Researcher: The site on this SOUL heme-binding protein from Paracoccaceae mixes greasy side chains with charged ones and glycine-rich stretches of exposed backbone. How can a 63-residue minibinder satisfy all three?

The target sequence is MQILWLGLWLVMAGTAMADQQKHKGYEMPPYTVESVADGVELRRYGPHVVAEVTVTGDRSTAISRGFRALAGYIFGGNEGGEKIAMTVPVAQTPAGGDRWTVQFTMPGAYGVETLPVPRDAAVKLRQVAGDRQAVVTFSGLPQTADMETRAAKLRDWIAARGLTVTAGPHYQFYDAPLTLPWRRRNEVSFSVE

The starting binder is MVFKNMGDIFHKLFDIFEKNLGSEEKFLEDAEKVAKIIEKQENGPKLMKDYKDVVKFFKDLFQ

Computed backbone of the complex, before any changes:
Amino acid sequence: MQILWLGLWLVMAGTAMADQQKHKGYEMPPYTVESVADGVELRRYGPHVVAEVTVTGDRSTAISRGFRALAGYIFGGNEGGEKIAMTVPVAQTPAGGDRWTVQFTMPGAYGVETLPVPRDAAVKLRQVAGDRQAVVTFSGLPQTADMETRAAKLRDWIAARGLTVTAGPHYQFYDAPLTLPWRRRNEVSFSVE
Amino acid sequence: MVFKNMGDIFHKLFDIFEKNLGSEEKFLEDAEKVAKIIEKQENGPKLMKDYKDVVKFFKDLFQ
Repeated sequence: MQILWLGLWLVMAGTAMADQQKHKGYEMPPYTVESVADGVELRRYGPHVVAEVTVTGDRSTAISRGFRALAGYIFGGNEGGEKIAMTVPVAQTPAGGDRWTVQFTMPGAYGVETLPVPRDAAVKLRQVAGDRQAVVTFSGLPQTADMETRAAKLRDWIAARGLTVTAGPHYQFYDAPLTLPWRRRNEVSFSVE
Repeated sequence: MVFKNMGDIFHKLFDIFEKNLGSEEKFLEDAEKVAKIIEKQENGPKLMKDYKDVVKFFKDLFQ
């Protein structure tokens, strides 16, 4: 009897540790780290749901407008007037031309079928299959030229490892705009195979 | 001005936040004007919980 209880506890504890990572108390998309080399993490992202908008403009205008639309959705800009917990990061990816897709990951407690309908037609809900990503993390103010340089270096690292880029660059911002530069967590990543 | 839902409150407080970057005190002063409008509305009691949640979200961004 006692041995069965101990075995069950260990299984439940292990499952709980695999399910959840947080940044300053905010939920993150589910991932595990497969390897770390040369300052690059290879991560396996599990399935999740995103709320996303596509915005025209330069990178910084687009992230600001996208954030406002997505934050509006989670703070009751939906048909239920429901508050949805914020997660991190906010992500942006080029969408061709002068367009950017900006994304929030929805909390893992939601499926695409249980999320309330957005009032803003520009906000789309999408089930994302998991993927593998090569990720670099850095601090400081997220300047476009610096992130492009980091993306170029990361592409070289990916190619040297015999991996193929399938999507990206993804720019990911974990902290509020008033966060001191040395406390900010920013990421550049590519989806790889 | 009339606030119908939490989304309307959020966007108004976002505008106030953007105008008052760098000053939590000025943000809260201007946000209080929103509270006074909500208090005069028929649906005010329901919206005050939403208002407080949104104000807390923006306050935490100054930390």

Modeller: It starts with helices 1 and 3 against the site. All structures and binding changes here are computed, not measured. Each trial mutates the template, the best binder so far, and the partners I name for a binder residue belong to the target.

Researcher: What about Asp60 to Trp? This helix 3 aspartate has no lasting partner.

Modeller: Predicted affinity rises sharply, and this becomes the template. Trp60 hydrogen-bonds to Tyr26 and lies against Tyr26, Met86, Asp175 and Ala176, while binder Leu61 gains Phe67 and Pro177. The large ring probably covers surface that aspartate leaves unused.

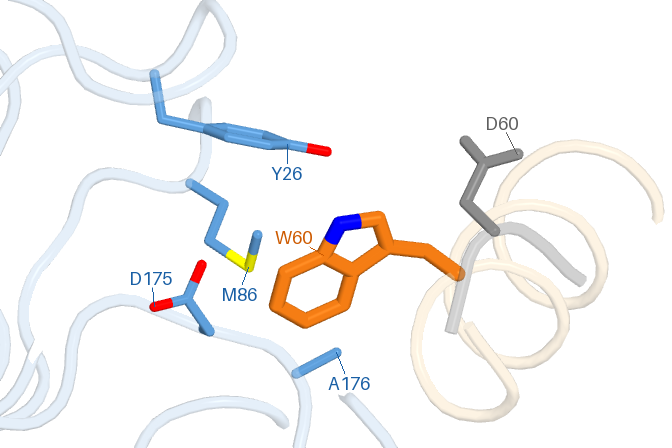
Asp60 to Trp near Tyr26, Met86, Asp175 and Ala176, with the old side chain gray, the new one orange and target residues blue. Each close-up shows one of several predicted models, with close polar atoms joined by dashes; a bond that most other predictions lack is treated as absent in the text.

Researcher: And Asp53 to Glu with Trp60 back to Asp? Asp53 rests against Lys83, and Trp60 has those four partners.

Modeller: The pair ranks worse. Glu53 only grazes Lys83, Asp60 has no stable contact, and Leu61 loses its new partners. Either mutation could be responsible.

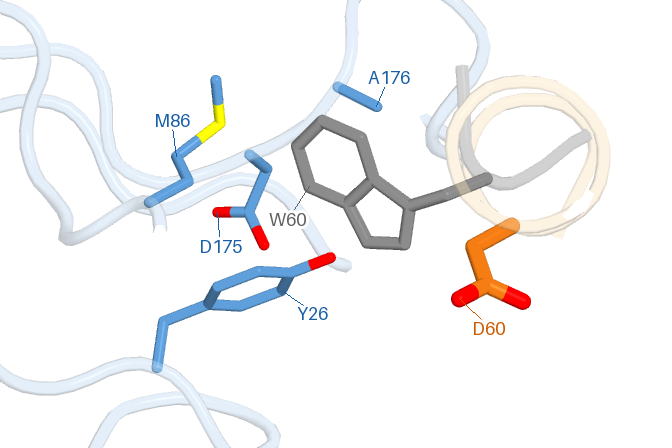
Trp60 to Asp, with target Tyr26, Met86, Asp175 and Ala176.

Researcher: In helix 1, His11 makes a backbone hydrogen bond with Arg68. What does His11 to Trp do?

Modeller: It brings a large predicted loss. Trp11 lies against Arg68 and Gly72, but the hydrogen bond is gone, and added bulk seems a poor substitute.

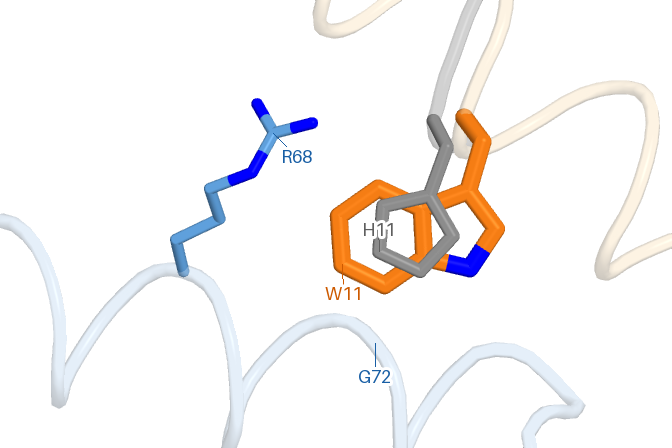
His11 to Trp, with target Arg68 and Gly72.

Researcher: Take Phe10 to Ile with Asp53 to Phe. Phe10 covers Ala71, Gly72 and Phe75; Asp53 meets Lys83.

Modeller: The design ranks far worse. Its placement on the target is too uncertain to read contacts from, and the two effects cannot be separated.

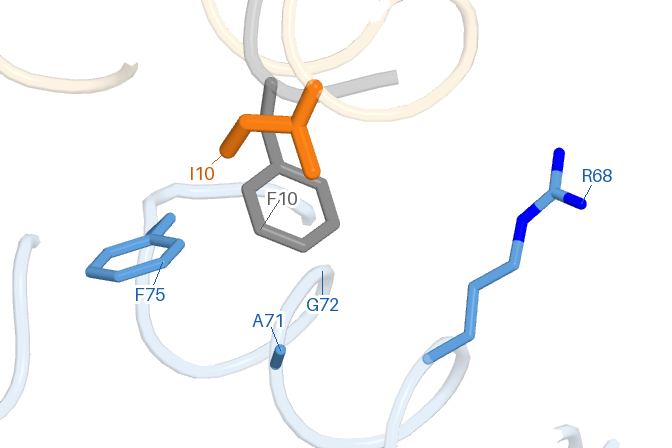
Phe10 to Ile, with target Arg68, Ala71, Gly72 and Phe75.

Researcher: What of Phe14 to Val? That helix 1 ring sits against Phe67 and Arg68.

Modeller: Predicted affinity falls steeply. Val14 keeps Arg68 but loses Phe67, and binder His11 loses its backbone hydrogen bond. Valine is probably too short to span both partners.

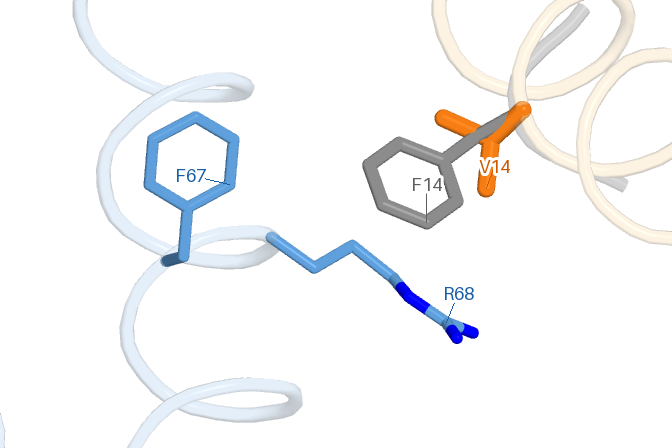
Phe14 to Val, with target Phe67 and Arg68.

Researcher: Further along, Glu18 forms a salt bridge with Arg68. How does Glu18 to Met fare?

Modeller: The modelled interface deteriorates badly. Met18 merely brushes Ser64, His11 rearranges its contacts, and binder Trp60 loses Met86. Methionine is about as long as glutamate but uncharged, so the missing salt bridge is the likely cause.

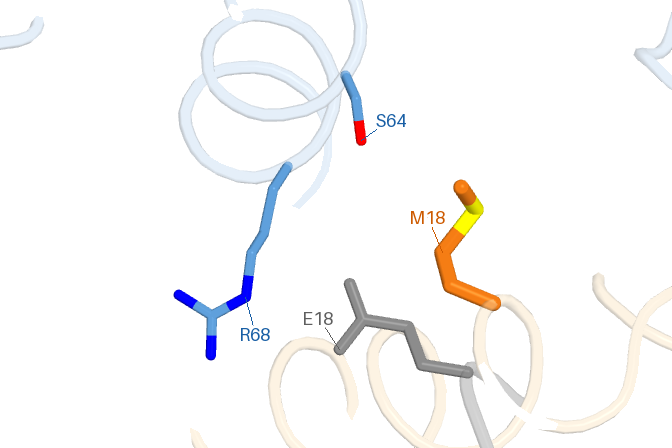
Glu18 to Met, with target Ser64 and Arg68.

Researcher: Consider Ile9 to Leu with Phe62 to Tyr. Ile9 has no regular partner, and Phe62, in helix 3, touches Leu178.

Modeller: Predicted affinity increases, and both mutations join the template. Leu9 still has no partner, Tyr62 keeps Leu178, and His11 gains a hydrogen bond to Arg68. The mutated residues' own contacts don't explain the gain, and neither can be credited alone.

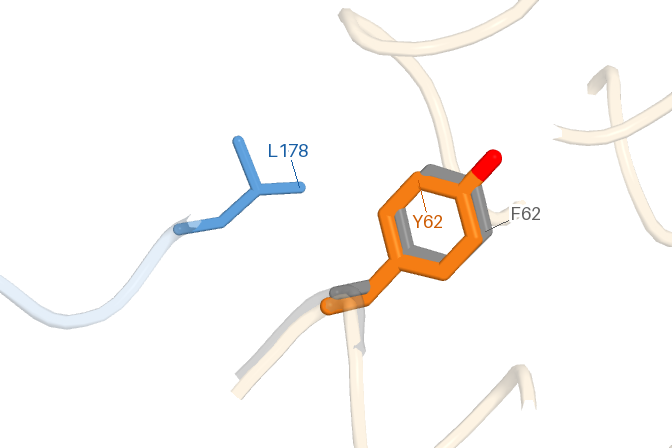
Phe62 to Tyr, with target Leu178.

Researcher: What about Phe10 to Arg with Asp15 to Asn? Phe10 covers Ala71, Gly72 and Phe75, and Asp15 forms a salt bridge with Arg68.

Modeller: That ranks far worse, with no reliable binding arrangement. Putting a charge on a nonpolar patch could hurt, as could neutralizing a partner of Arg68.

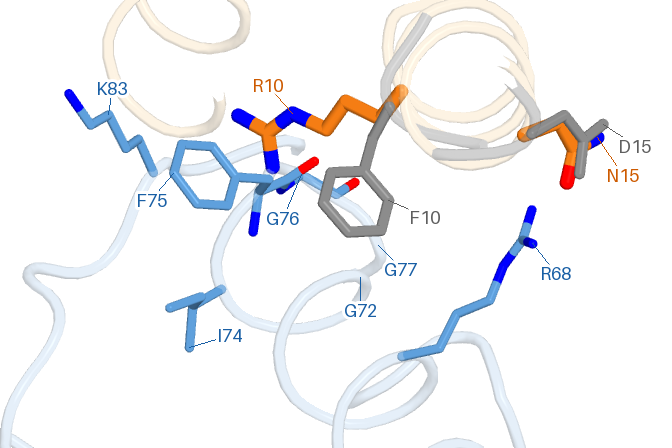
Phe10 to Arg and Asp15 to Asn, laid onto the earlier design's pose, with target residues including Arg68, Gly72, Phe75 and Lys83.

Researcher: Gly7, in helix 1, only skims Phe75. What happens with Gly7 to Asn?

Modeller: The modelled interface improves, making this the new template. Asn7 hydrogen-bonds to the backbone of Gly72 and Phe75 and nestles against Gly76 and Gly77. The target's glycines leave its main chain accessible, which probably suits a small amide.

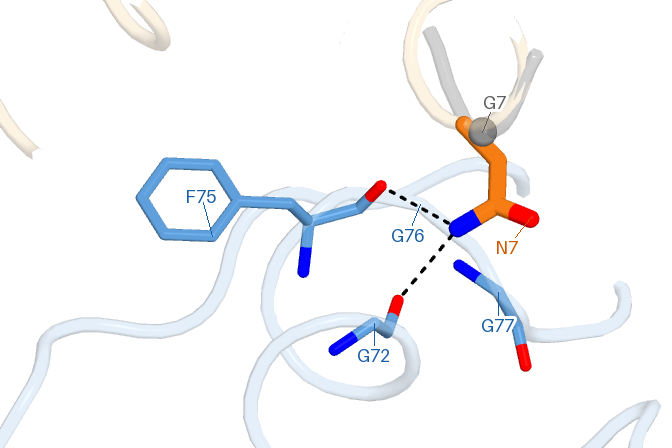
Gly7 to Asn, with target Gly72, Phe75, Gly76 and Gly77.

Researcher: And Phe14 to Glu, replacing the ring beside Phe67 and Arg68 with an acid?

Modeller: Predicted affinity decreases greatly. Glu14 touches Arg68 but not Phe67, while binder His11 and Asp15 lose their bonds to Arg68. Even beside an arginine, charge apparently cannot replace the ring's packing.

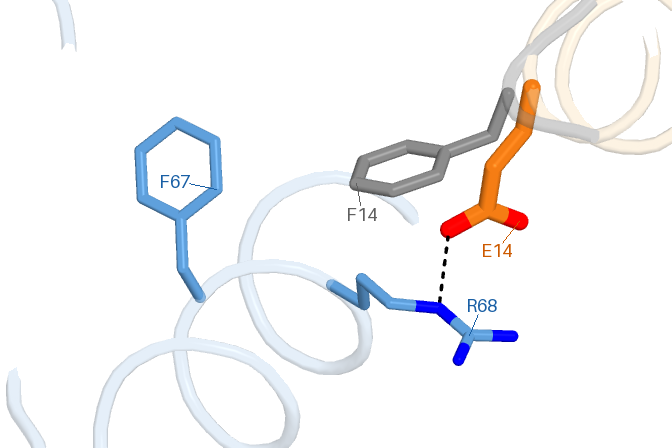
Phe14 to Glu, with target Phe67 and Arg68.

Researcher: Take Asn7 to Gln with Phe10 to Leu. Asn7 bonds to the Gly72 and Phe75 backbone; Phe10 covers both residues and Ala71.

Modeller: The predicted loss is large. Gln7 preserves both backbone bonds, whereas Leu10 retains only Phe75, and binder Met6 loses Lys83. That points toward position 10, though the pair cannot prove it.

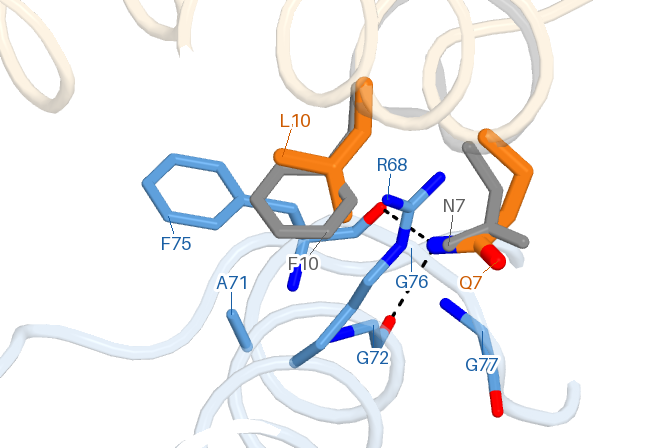
Asn7 to Gln and Phe10 to Leu, with target residues including Ala71, Gly72, Phe75 and Gly76.

Researcher: What does Trp60 to Leu do to the patch formed by Tyr26, Met86, Asp175 and Ala176, which tryptophan covers?

Modeller: Predicted affinity is about unchanged, so the template keeps Trp60. Leu60 only grazes Tyr26 and Ala176. The contacts don't explain this tolerance; perhaps the ring matters less now that the template has changed elsewhere.

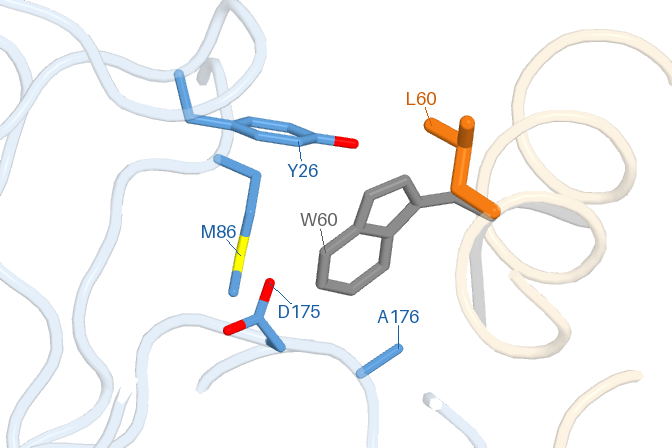
Trp60 to Leu, with target Tyr26, Met86, Asp175 and Ala176.

Researcher: How about Leu61 to Ala with Tyr62 to Glu? Leu61 touches Phe67 and Pro177, and Tyr62 touches Leu178.

Modeller: Predicted affinity falls. Neither new residue holds a partner, although binder Phe17 picks up Leu178. The end of helix 3 probably needs some nonpolar bulk.

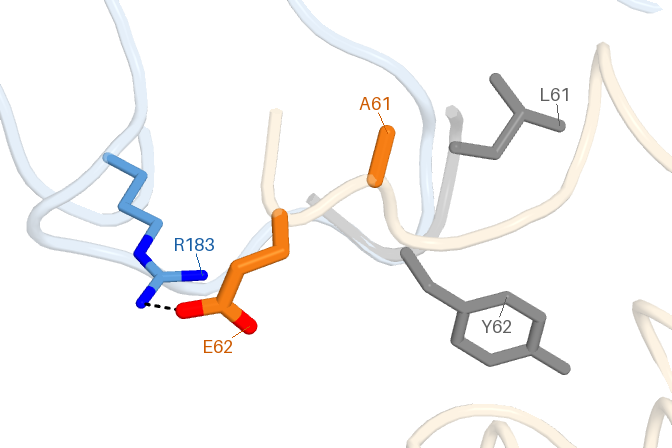
Leu61 to Ala and Tyr62 to Glu, with the old binder laid onto the new pose and target Arg183 shown.

Researcher: And Phe14 to Asn with Phe17 to Arg? Phe14 spans Phe67 and Arg68, while Phe17 just brushes Pro177.

Modeller: The modelled interface deteriorates severely. Asn14 keeps only Arg68, Arg17 finds no lasting partner, and His11 loses its hydrogen bonds. This resembles the other position 14 variants, though Arg17 may contribute.

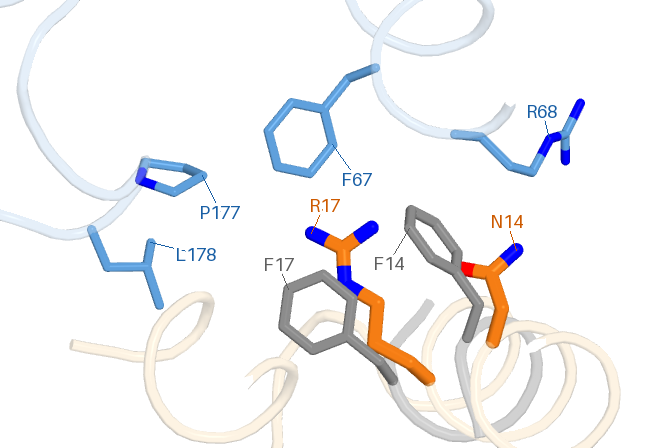
Phe14 to Asn and Phe17 to Arg, with target Phe67, Arg68, Pro177 and Leu178.

Researcher: Consider Phe14 to Leu with Asp15 to Leu. Both original residues meet Arg68, and Phe14 also meets Phe67.

Modeller: This ranks worse. Leu14 misses Phe67, Leu15 offers nothing in place of the salt bridge, and His11 again loses its bonds. Being nonpolar may not suffice at position 14, but the mutations are confounded.

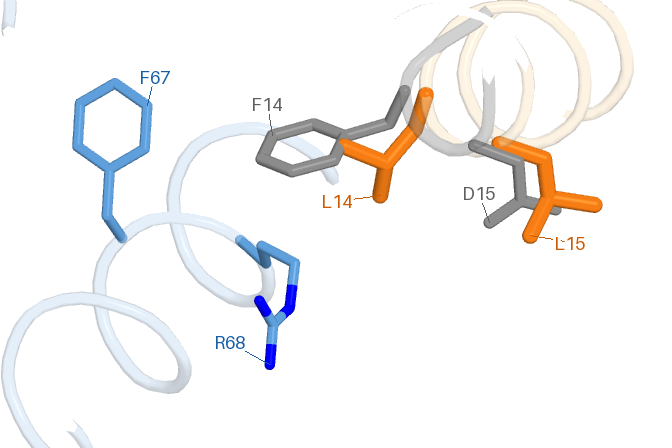
Phe14 to Leu and Asp15 to Leu, with target Phe67 and Arg68.

Researcher: What about Glu18 to Asp with Trp60 to Asp? Glu18 pairs with Arg68, and Trp60 covers the Tyr26 patch.

Modeller: The ranking hardly moves, and the template stays. Asp18 preserves the salt bridge, suggesting that charge matters more than length there. Asp60 makes only glancing contact with Tyr26 and Ala176, so Trp60 again looks dispensable in this template, unless the mutations offset each other.

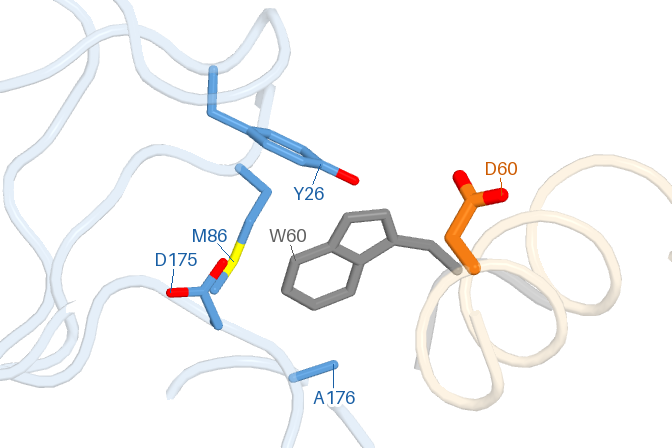
Trp60 to Asp, with target Tyr26, Met86, Asp175 and Ala176.

Researcher: In helix 3, Phe57 lies against Phe67, Phe75 and Met86. How does Phe57 to Tyr fare?

Modeller: Predicted affinity decreases. Tyr57 keeps all three partners and adds Ala71, so lost contacts are not the explanation. Its hydroxyl may be costly to bury in such nonpolar surroundings.

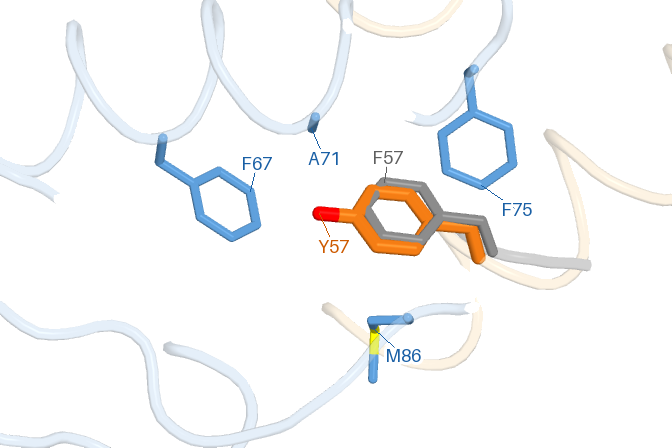
Phe57 to Tyr, with target Phe67, Ala71, Phe75 and Met86.

Researcher: And Phe10 to Ile by itself, where the ring covers Ala71, Gly72 and Phe75?

Modeller: It ranks far worse. Ile10 loses Ala71, binder Asn7 loses both backbone bonds, and binder Met6 loses Lys83. The flat ring probably seats this part of helix 1 in a way that branched isoleucine cannot.

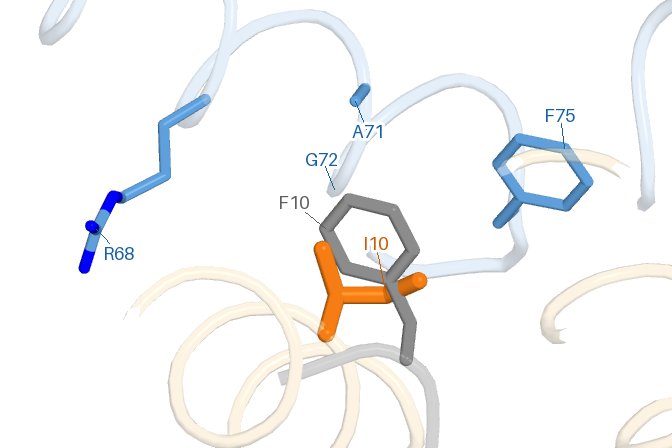
Phe10 to Ile, with target Arg68, Ala71, Gly72 and Phe75.

Researcher: Which design comes out best overall?

Modeller: The template carrying Gly7 to Asn, Ile9 to Leu, Asp60 to Trp and Phe62 to Tyr. It ranks far better than the start, and its interface is predicted with confidence.

Its sequence is MVFKNMNDLFHKLFDIFEKNLGSEEKFLEDAEKVAKIIEKQENGPKLMKDYKDVVKFFKWLYQ

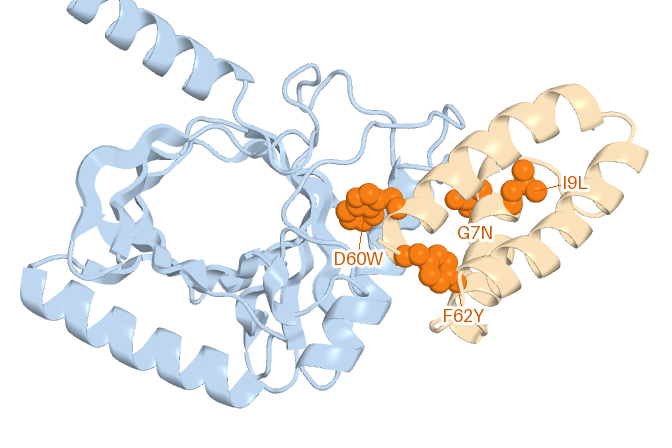
The whole final complex, with the target pale blue, the binder pale orange and side chains that differ from the start as orange spheres.

Researcher: So what does this target want from a binder?

Modeller: The predictions favor phenylalanines at binder positions 10, 14 and 57, covering the target's nonpolar surface around Phe67, Ala71 and Phe75. Target Arg68 is best met by His11 and an acid at 18, with Asp15 adding a salt bridge whose value is never isolated. A small amide at 7 suits the exposed backbone of Gly72 and Phe75.

In helix 3, they favor Leu61 and Tyr62 against the target's Pro177 and Leu178. Trp60 brings a large predicted gain early but appears replaceable later. They disfavor smaller or charged replacements for Phe10 and Phe14, tryptophan at 11, losing the charge at 18, and a hydroxyl on the ring at 57.